Target, the oxidative damage protection protein from Pseudomonadota: MHTKIMCQHLGSLQTRFDEPPYPGKIGKVVLQYISQEAWQLWLEEQTKLINENRLSPLEHDDRKQLEQKLIHYLGLAGYLDEIQQK

Starting binder, a nanobody numbered sequentially along its chain: EVQLQASGGGLVQAGGSLRLSCAASRSLSSFYVMGWYRQAPGKQRELVASIAYLGYTRYPDSVKGRFAISRDNAENTVYLQMNSLKPEDTAVYYCNTEDEDEEEFWGQGTQVTVSS

Backbone model:
Amino acid sequence: MHTKIMCQHLGSLQTRFDEPPYPGKIGKVVLQYISQEAWQLWLEEQTKLINENRLSPLEHDDRKQLEQKLIHYLGLAGYLDEIQQK
Amino acid sequence: EVQLQASGGGLVQAGGSLRLSCAASRSLSSFYVMGWYRQAPGKQRELVASIAYLGYTRYPDSVKGRFAISRDNAENTVYLQMNSLKPEDTAVYYCNTEDEDEEEFWGQGTQVTVSS
């Protein structure tokens, strides 16, 4: 059983997820296209963004702002658009 | 539909501890935020702890340092550890979640009574 995925962010075979690492549509897209390694890089970037911008993931508006940064960082906009067509 | 079942309440002496549990009917990975609230008779419901999907937590000053929220994804359960309990902590405690569709769900309450 092969545990690798061609990670669309890193451009190489990396470790795949077995379960979505985030709720909702973002989680589904990440599961399909993004490696564990790329996700870890995003988590490090998210920590910097939270600290530098004094955001709280517990606040709805701040969470939505962080999700936009996530989408940009990992290049997910096109994949999310495809899901919306259904 | 999300079902939440809170348990673990009871009678405890001041200075004691209790651990509340909130069992969810779905994987905790589908929730953006999970929280514990409390309501004493004649008072408004107030937040006592919340935890975001990635582990960030928030507490009001009234319980900070005494209460801790945590979760166990394998058991689909959120916990509230309550230490150094005071009579003022006497209340019905409720858990809630915001799911992936940003809908809010509440459990039934569990009574915590702290005697002096």
């Amino acid at each position: 059983m092969h545990t690798k995925i061609m990670c669309q962010h890193l451009g190489s075979l990396q470790t795949r997820f077995d379960e979505p690492p985030y709720p909702g549509k973002i989680g589904k897209v990440v599961l399909q296209y993004i490696s564990q390694e790329a996700w870890q890089l995003w988590l490090e970037e998210q920590t910097k963004l939270i600290n530098e911008n004094r955001l709280s993931p517990l606040e709805h508006d701040d969470r939505k702002q962080l999700e936009q940064k996530l989408i940009h960082y990992l290049g997910l906009a096109g994949y999310l658009d495809e899901i919306q067509q259904k | 539909e999300v079902q939440l079942q809170a348990s673990g309440g009871g009678l405890v002496q001041a200075g004691g501890s209790l651990r509340l549990s909130c069992a969810a009917s779905r994987s905790l990975s589908s929730f953006y935020v999970m929280g514990w609230y409390r309501q004493a008779p004649g008072k408004q419901r107030e937040l006592v702890a919340s935890i975001a999907y990635l582990g960030y937590t928030r507490y009001p000053d009234s319980v900070k340092g005494r209460f801790a929220i945590s979760r166990d994804n394998a058991e689909n359960t959120v916990y509230l550890q309550m230490n150094s309990l005071k009579p003022e902590d006497t209340a019905v405690y409720y858990c809630n979640t915001e799911d992936e569709d940003e809908e809010e769900f509440w459990g039934q309450g569990t009574q915590v009574t702290v005697s002096s």

All structures and outcomes here are computed predictions, and none has been tested in the laboratory.

## Candidate 1

Binder Y32 in CDR1 rests against target Y22, P23 and R63. In CDR3, E98 forms a salt bridge with target R63, while E102 pairs with R63 and K64 and hydrogen-bonds to H60. What does Y32->W/E98->W/E102->K do?

Prediction: The candidate ranks far worse than its parent, the starting design, and has no reliable bound pose. Removing acids beside the target's basic residues is a plausible cause, although the replacements cannot be judged separately.

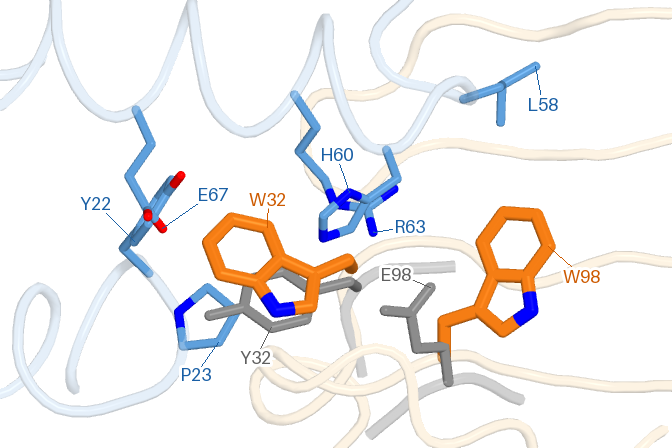
Y32->W/E98->W near target Y22, P23, H60 and R63, with old side chains gray, new ones orange and target residues blue. Throughout, dashed lines are the polar contacts of just the one model drawn; the discussion ignores those that don't recur across predictions.

## Candidate 2

What happens with Y32->L alone, which puts a smaller aliphatic group in place of the binder ring lying against target Y22, P23 and R63?

Prediction: Predicted binding is greatly reduced, and the binder cannot be placed with confidence. Hydrophobic character alone seems insufficient at this partly charged site.

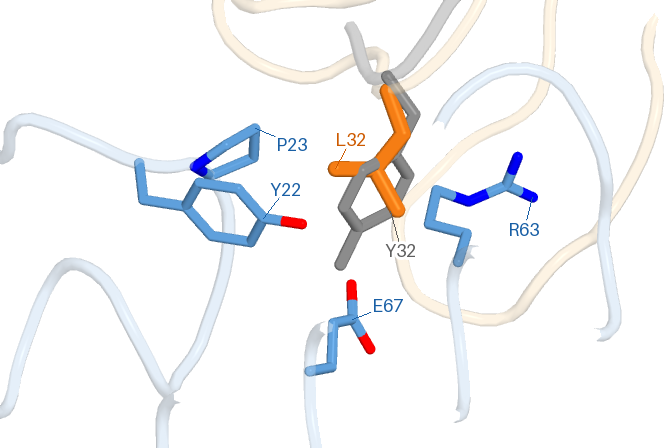
Y32->L beside target Y22, P23, R63 and E67.

## Candidate 3

Binder S50 in CDR2 only grazes target L58. How does the larger, nonpolar side chain of S50->L fare?

Prediction: The replacement is predicted to be harmful, so S50 stays. No dependable pose emerges to show why, but leucine may need more room than this position offers.

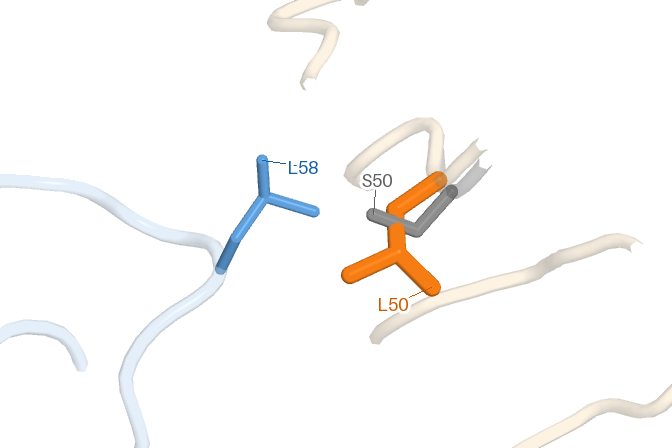
S50->L next to target L58.

## Candidate 4

Binder F31 in CDR1 brushes target P23, A52 in CDR2 sits against target P57 and L58, and E98 pairs with target R63. What follows from F31->I/A52->I/E98->Q?

Prediction: The set is predicted to diminish binding sharply, leaving the pose uncertain. A branched isoleucine could crowd the space that alanine fills, and glutamine cannot form a salt bridge, but neither effect is isolated.

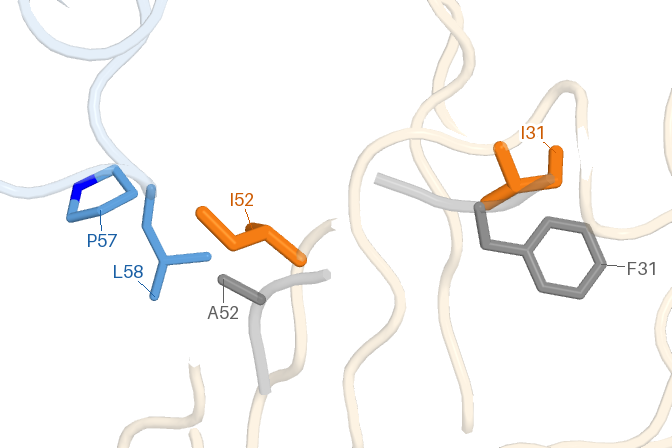
F31->I/A52->I with target P57 and L58.

## Candidate 5

Binder L54 in CDR2 touches target L43, E100 in CDR3 hydrogen-bonds to the backbone of target G24, and E102 engages target H60, R63 and K64. How does L54->Q/E100->D/E102->D compare with the parent?

Prediction: Predicted binding is essentially unchanged, and the parent is kept. Q54 only skims target Y22, Q46 and P57, and D100 touches target G24 without the hydrogen bond. D102 retains the salt bridges, while binder E98 gains a hydrogen bond to target H60. Preserving the negative charges may be what makes the shorter side chains acceptable.

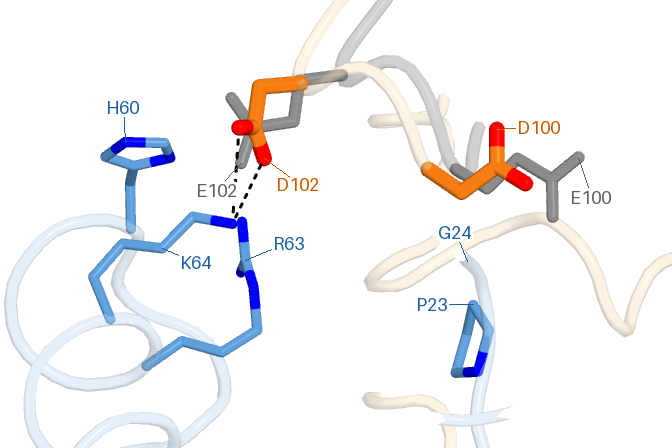
E100->D/E102->D among target P23, G24, H60, R63 and K64.

## Candidate 6

In CDR2, binder Y56 lies on target I50 and P57, and binder R58 contacts target L58 and forms a salt bridge with E59. Binder E98 pairs with target R63. What is the effect of Y56->M/R58->Y/E98->W?

Prediction: This combination is predicted to be very damaging, and it yields no trustworthy complex. Giving up the ring at position 56 together with charge pairing in CDR2 and CDR3 may remove too much support at once.

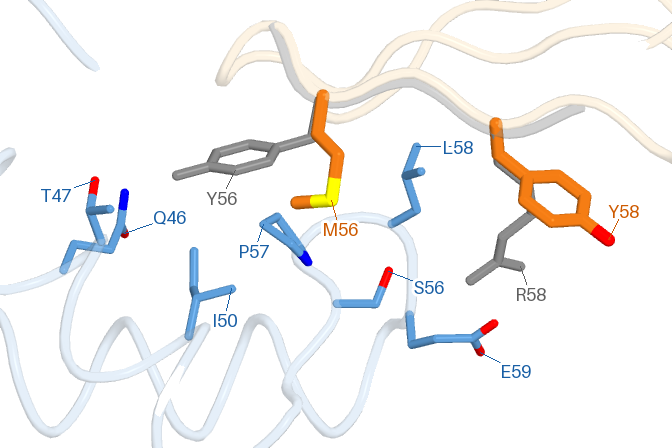
Y56->M/R58->Y laid onto the parent's pose, near target I50, P57, L58 and E59.

## Candidate 7

Binder Y53 in CDR2 nestles against target P21, Y22 and P23. What comes of exchanging its ring for a flexible chain through Y53->M?

Prediction: The candidate ranks worse, and its placement on the target is unclear. Aromatic rings stack well against prolines, so methionine is probably a poorer match for this stretch.

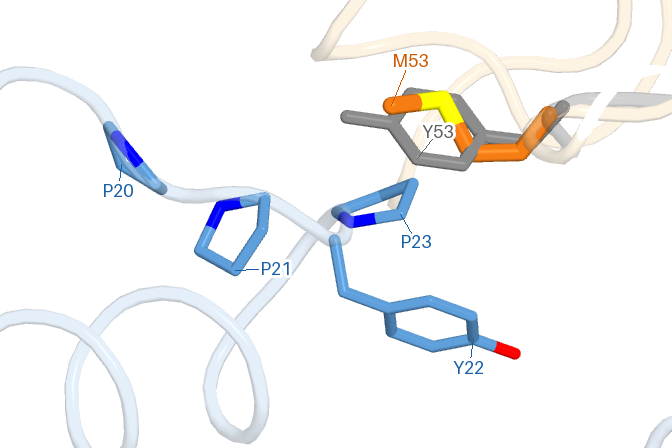
Y53->M beside target P20, P21, Y22 and P23.

## Candidate 8

Binder Y32 contacts target Y22, P23 and R63. How does the long, positively charged side chain of Y32->K fare there?

Prediction: It is predicted to boost binding greatly, and this candidate becomes the parent. K32 still lies along target P23 and R63 and adds a salt bridge to E67, which probably outweighs the like charge of nearby target K64.

Elsewhere, binder L54 meets target Y22, Y56 hydrogen-bonds to target Q46, and E102 settles against target K64. Binder A52 loses contact with target P57, E100 loses its hydrogen bond to target G24, and E102 its salt bridge to target R63.

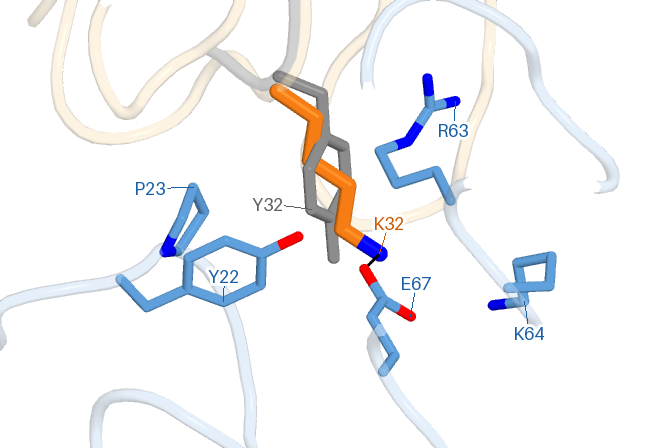
Y32->K among target Y22, P23, R63, K64 and E67.

## Candidate 9

Binder S29 in CDR1 lightly touches target P23, K32 pairs with target E67, and E102 contacts target H60 and pairs with K64. What does S29->Y/K32->N/E102->N do?

Prediction: Predicted binding is strongly reduced, with no well-defined pose. Neutral asparagines cannot maintain the salt bridges, which is a likely cost, though the added bulk at position 29 could also matter.

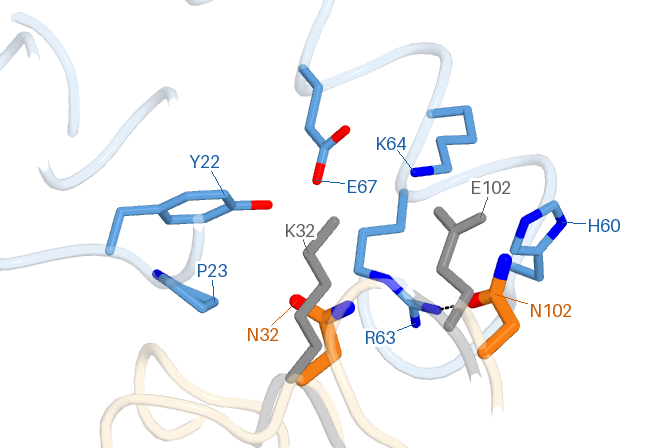
K32->N/E102->N near target H60, R63, K64 and E67.

## Candidate 10

Binder K32 reaches target E67, Y53 covers target P21 through P23, and Y56 contacts target Q46, I50 and P57. Where does K32->R/Y53->K/Y56->W stand against the parent?

Prediction: It ranks far worse, and no convincing complex forms in the model. Arginine preserves the charge at position 32, so the cause may be its different shape, the missing ring at 53 or the larger ring at 56.

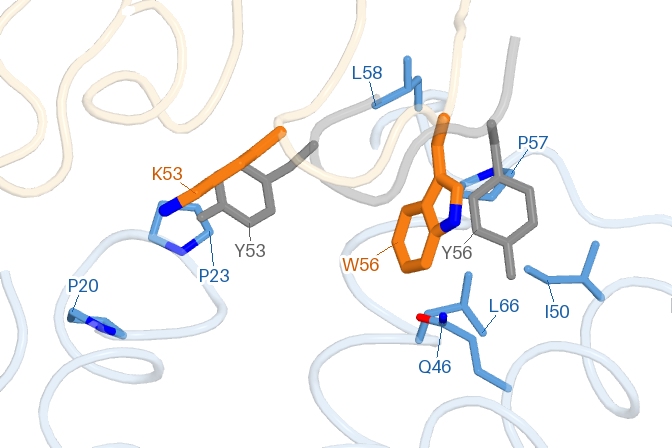
Y53->K/Y56->W with target P20, P23, Q46, I50 and P57.

## Candidate 11

What happens when Y53->R alone replaces the binder ring that lies on target P21, Y22 and P23?

Prediction: The replacement is predicted to be highly damaging, and the binding geometry is unresolved. As with methionine, the result suggests that this proline-rich loop prefers an aromatic face, and burying a charge may add a further penalty.

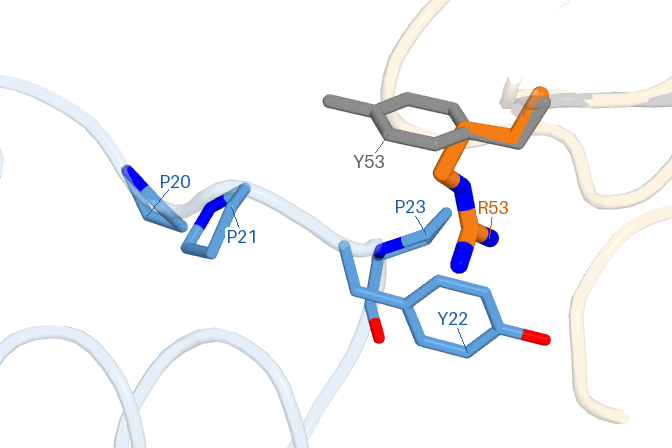
Y53->R laid onto the parent's pose, beside target P20, P21, Y22 and P23.

## Candidate 12

Binder K32 pairs with target E67, its CDR1 neighbor V33 skims target P57, L58 and R63, and S50 just reaches target L58. What results from K32->R/V33->A/S50->L?

Prediction: Together they are predicted to diminish binding severely, and no reliable contacts can be read. S50->L is unfavorable alone in candidate 3, so the drop cannot be assigned specifically to arginine or alanine.

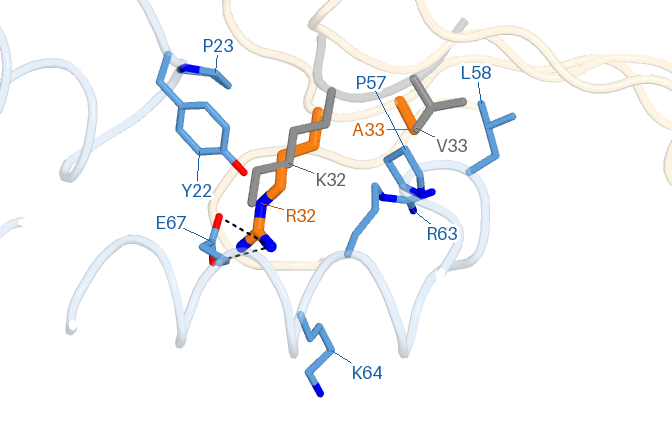
K32->R/V33->A near target P23, P57, L58, R63 and E67.

## Candidate 13

Binder F31 brushes target P23, Y53 rests on target P21 through P23, and E102 touches target H60 and pairs with K64. How does F31->Y/Y53->F/E102->R fare?

Prediction: The candidate ranks far worse. Y31 still grazes target P23, but neither F53 nor R102 holds a steady contact. Binder A52 regains target P57, while Y56 loses its hydrogen bond to target Q46 and E100 leaves target P23. Reversing a charge beside target R63 and K64 may unsettle the wider interface.

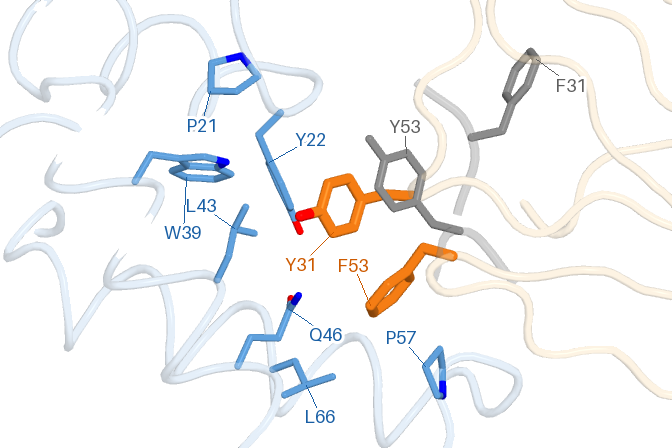
F31->Y/Y53->F with the parent laid onto the new pose, near target P21, Y22, W39 and L43.

## Candidate 14

Y53->F alone removes only the hydroxyl from the binder ring facing target P21, Y22 and P23. What is its effect?

Prediction: Predicted binding is improved, and F53 joins K32 in the new parent. The ring keeps the same partners, and binder E98 gains a hydrogen bond to target H60. A less polar ring may suit the prolines better. The drop in candidate 13 therefore probably reflects its other replacements or their combination with this one.

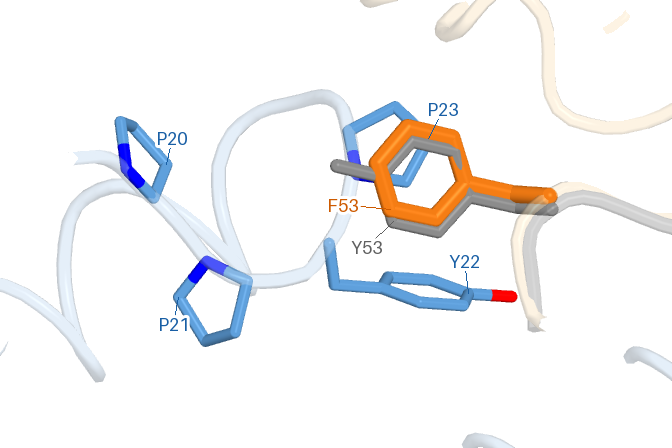
Y53->F against target P20, P21, Y22 and P23.

## Candidate 15

Binder F31 has slight contact with target P23, L54 leans on target Y22, and Y56 hydrogen-bonds to target Q46 while covering I50 and P57. What does F31->Y/L54->Y/Y56->F do?

Prediction: The set is predicted to be very harmful. Y31 remains peripheral, Y54 spreads across target Y22, L43 and Q46, and F56 keeps its nonpolar contacts but lacks the hydrogen bond. Binder R58 also stops packing against target E59, and E98 loses its bond to target H60. The missing hydroxyl at 56 or extra bulk at 54 could be responsible.

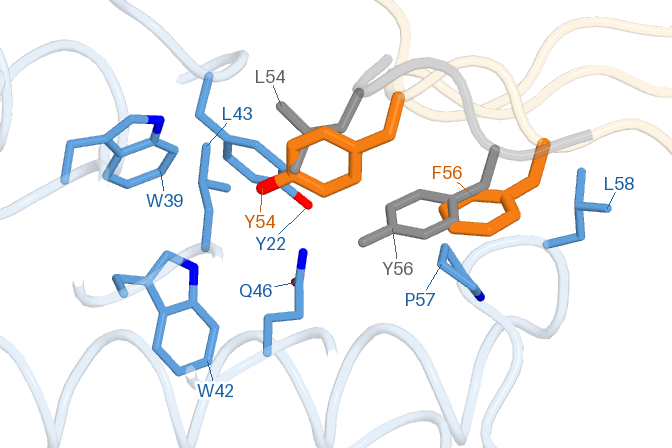
L54->Y/Y56->F among target Y22, L43, Q46 and P57.

## Candidate 16

Binder S29 grazes target P23, T57 in CDR2 grazes target L58, and E98 hydrogen-bonds to target H60 and pairs with R63. How does S29->K/T57->L/E98->W compare with the parent?

Prediction: The combination is predicted to be advantageous, and all three replacements are carried forward. K29 forms a salt bridge with target E19, W98 lies against target H60, and L57 remains marginal. Binder V33 closes onto target L58 and R63, while E102 leaves target K64 and hydrogen-bonds to H60.

The new charge pair and packing plausibly offset the lost salt bridges, but no replacement earns individual credit. E98->W also appears in candidates 1 and 6, so its value may depend on the surrounding sequence.

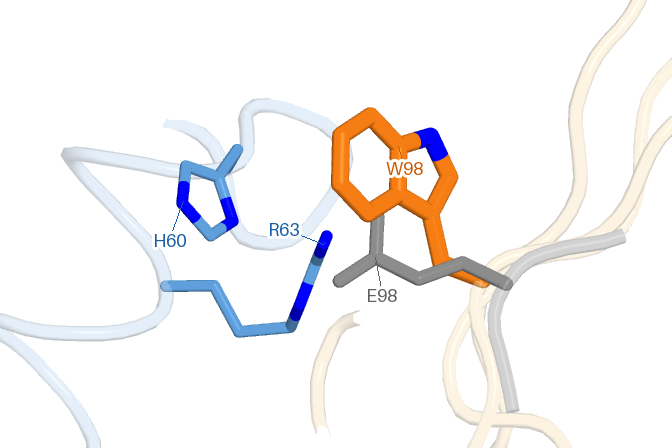
E98->W beside target H60 and R63.

## Candidate 17

In this parent, binder E102 touches and hydrogen-bonds to target H60 and pairs with R63, but also sits near the like charge of target E67. What happens when E102->G removes the side chain?

Prediction: Predicted binding is steeply reduced, with no secure pose, so E102 stays. Its attractive contacts apparently outweigh any repulsion, and glycine may also loosen CDR3.

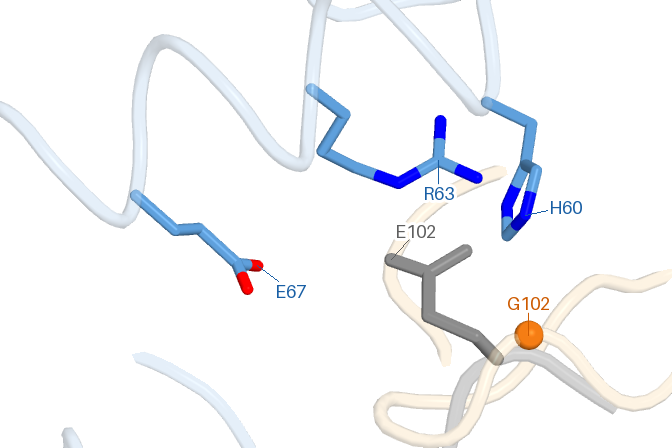
E102->G laid onto the parent's pose, near target H60, R63 and E67.

## What the predictions favor

The best design is candidate 16, which carries S29->K/Y32->K/Y53->F/T57->L/E98->W and ranks far better than the start, with a confidently modelled interface.

Its sequence: EVQLQASGGGLVQAGGSLRLSCAASRSLKSFKVMGWYRQAPGKQRELVASIAFLGYLRYPDSVKGRFAISRDNAENTVYLQMNSLKPEDTAVYYCNTWDEDEEEFWGQGTQVTVSS

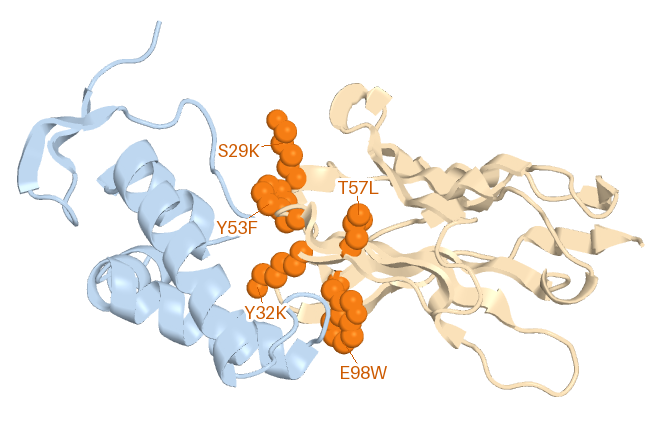
The whole final complex, with the target pale blue, the binder pale orange and side chains that differ from the start as orange spheres.

The predictions favor a binder that combines nonpolar packing with well-placed charges. The clearest preferences, each supported by a single replacement, are lysine at binder position 32 reaching target E67, phenylalanine at 53 against target P21 through P23, and an acid at 102 facing target H60 and R63. Lysine at 29 near target E19 and tryptophan at 98 on target H60 are favored only as part of a set with leucine at 57.

Retained residues complete the modelled interface. Compact binder V33 and A52 meet target L58, L54 covers target Y22 and L43, and E100 lies along target P23 and G24. Binder Y56 offers a ring to target I50 and P57 and a hydrogen bond to Q46, while binder R58 hydrogen-bonds to target S56 and pairs with E59.

In the binder, the predictions disfavor leucine at 32 or 50, methionine or arginine at 53, and glycine at 102. Sets that neutralize or reverse the charge at 102, or replace Y56, also rank far worse, although their individual effects remain uncertain.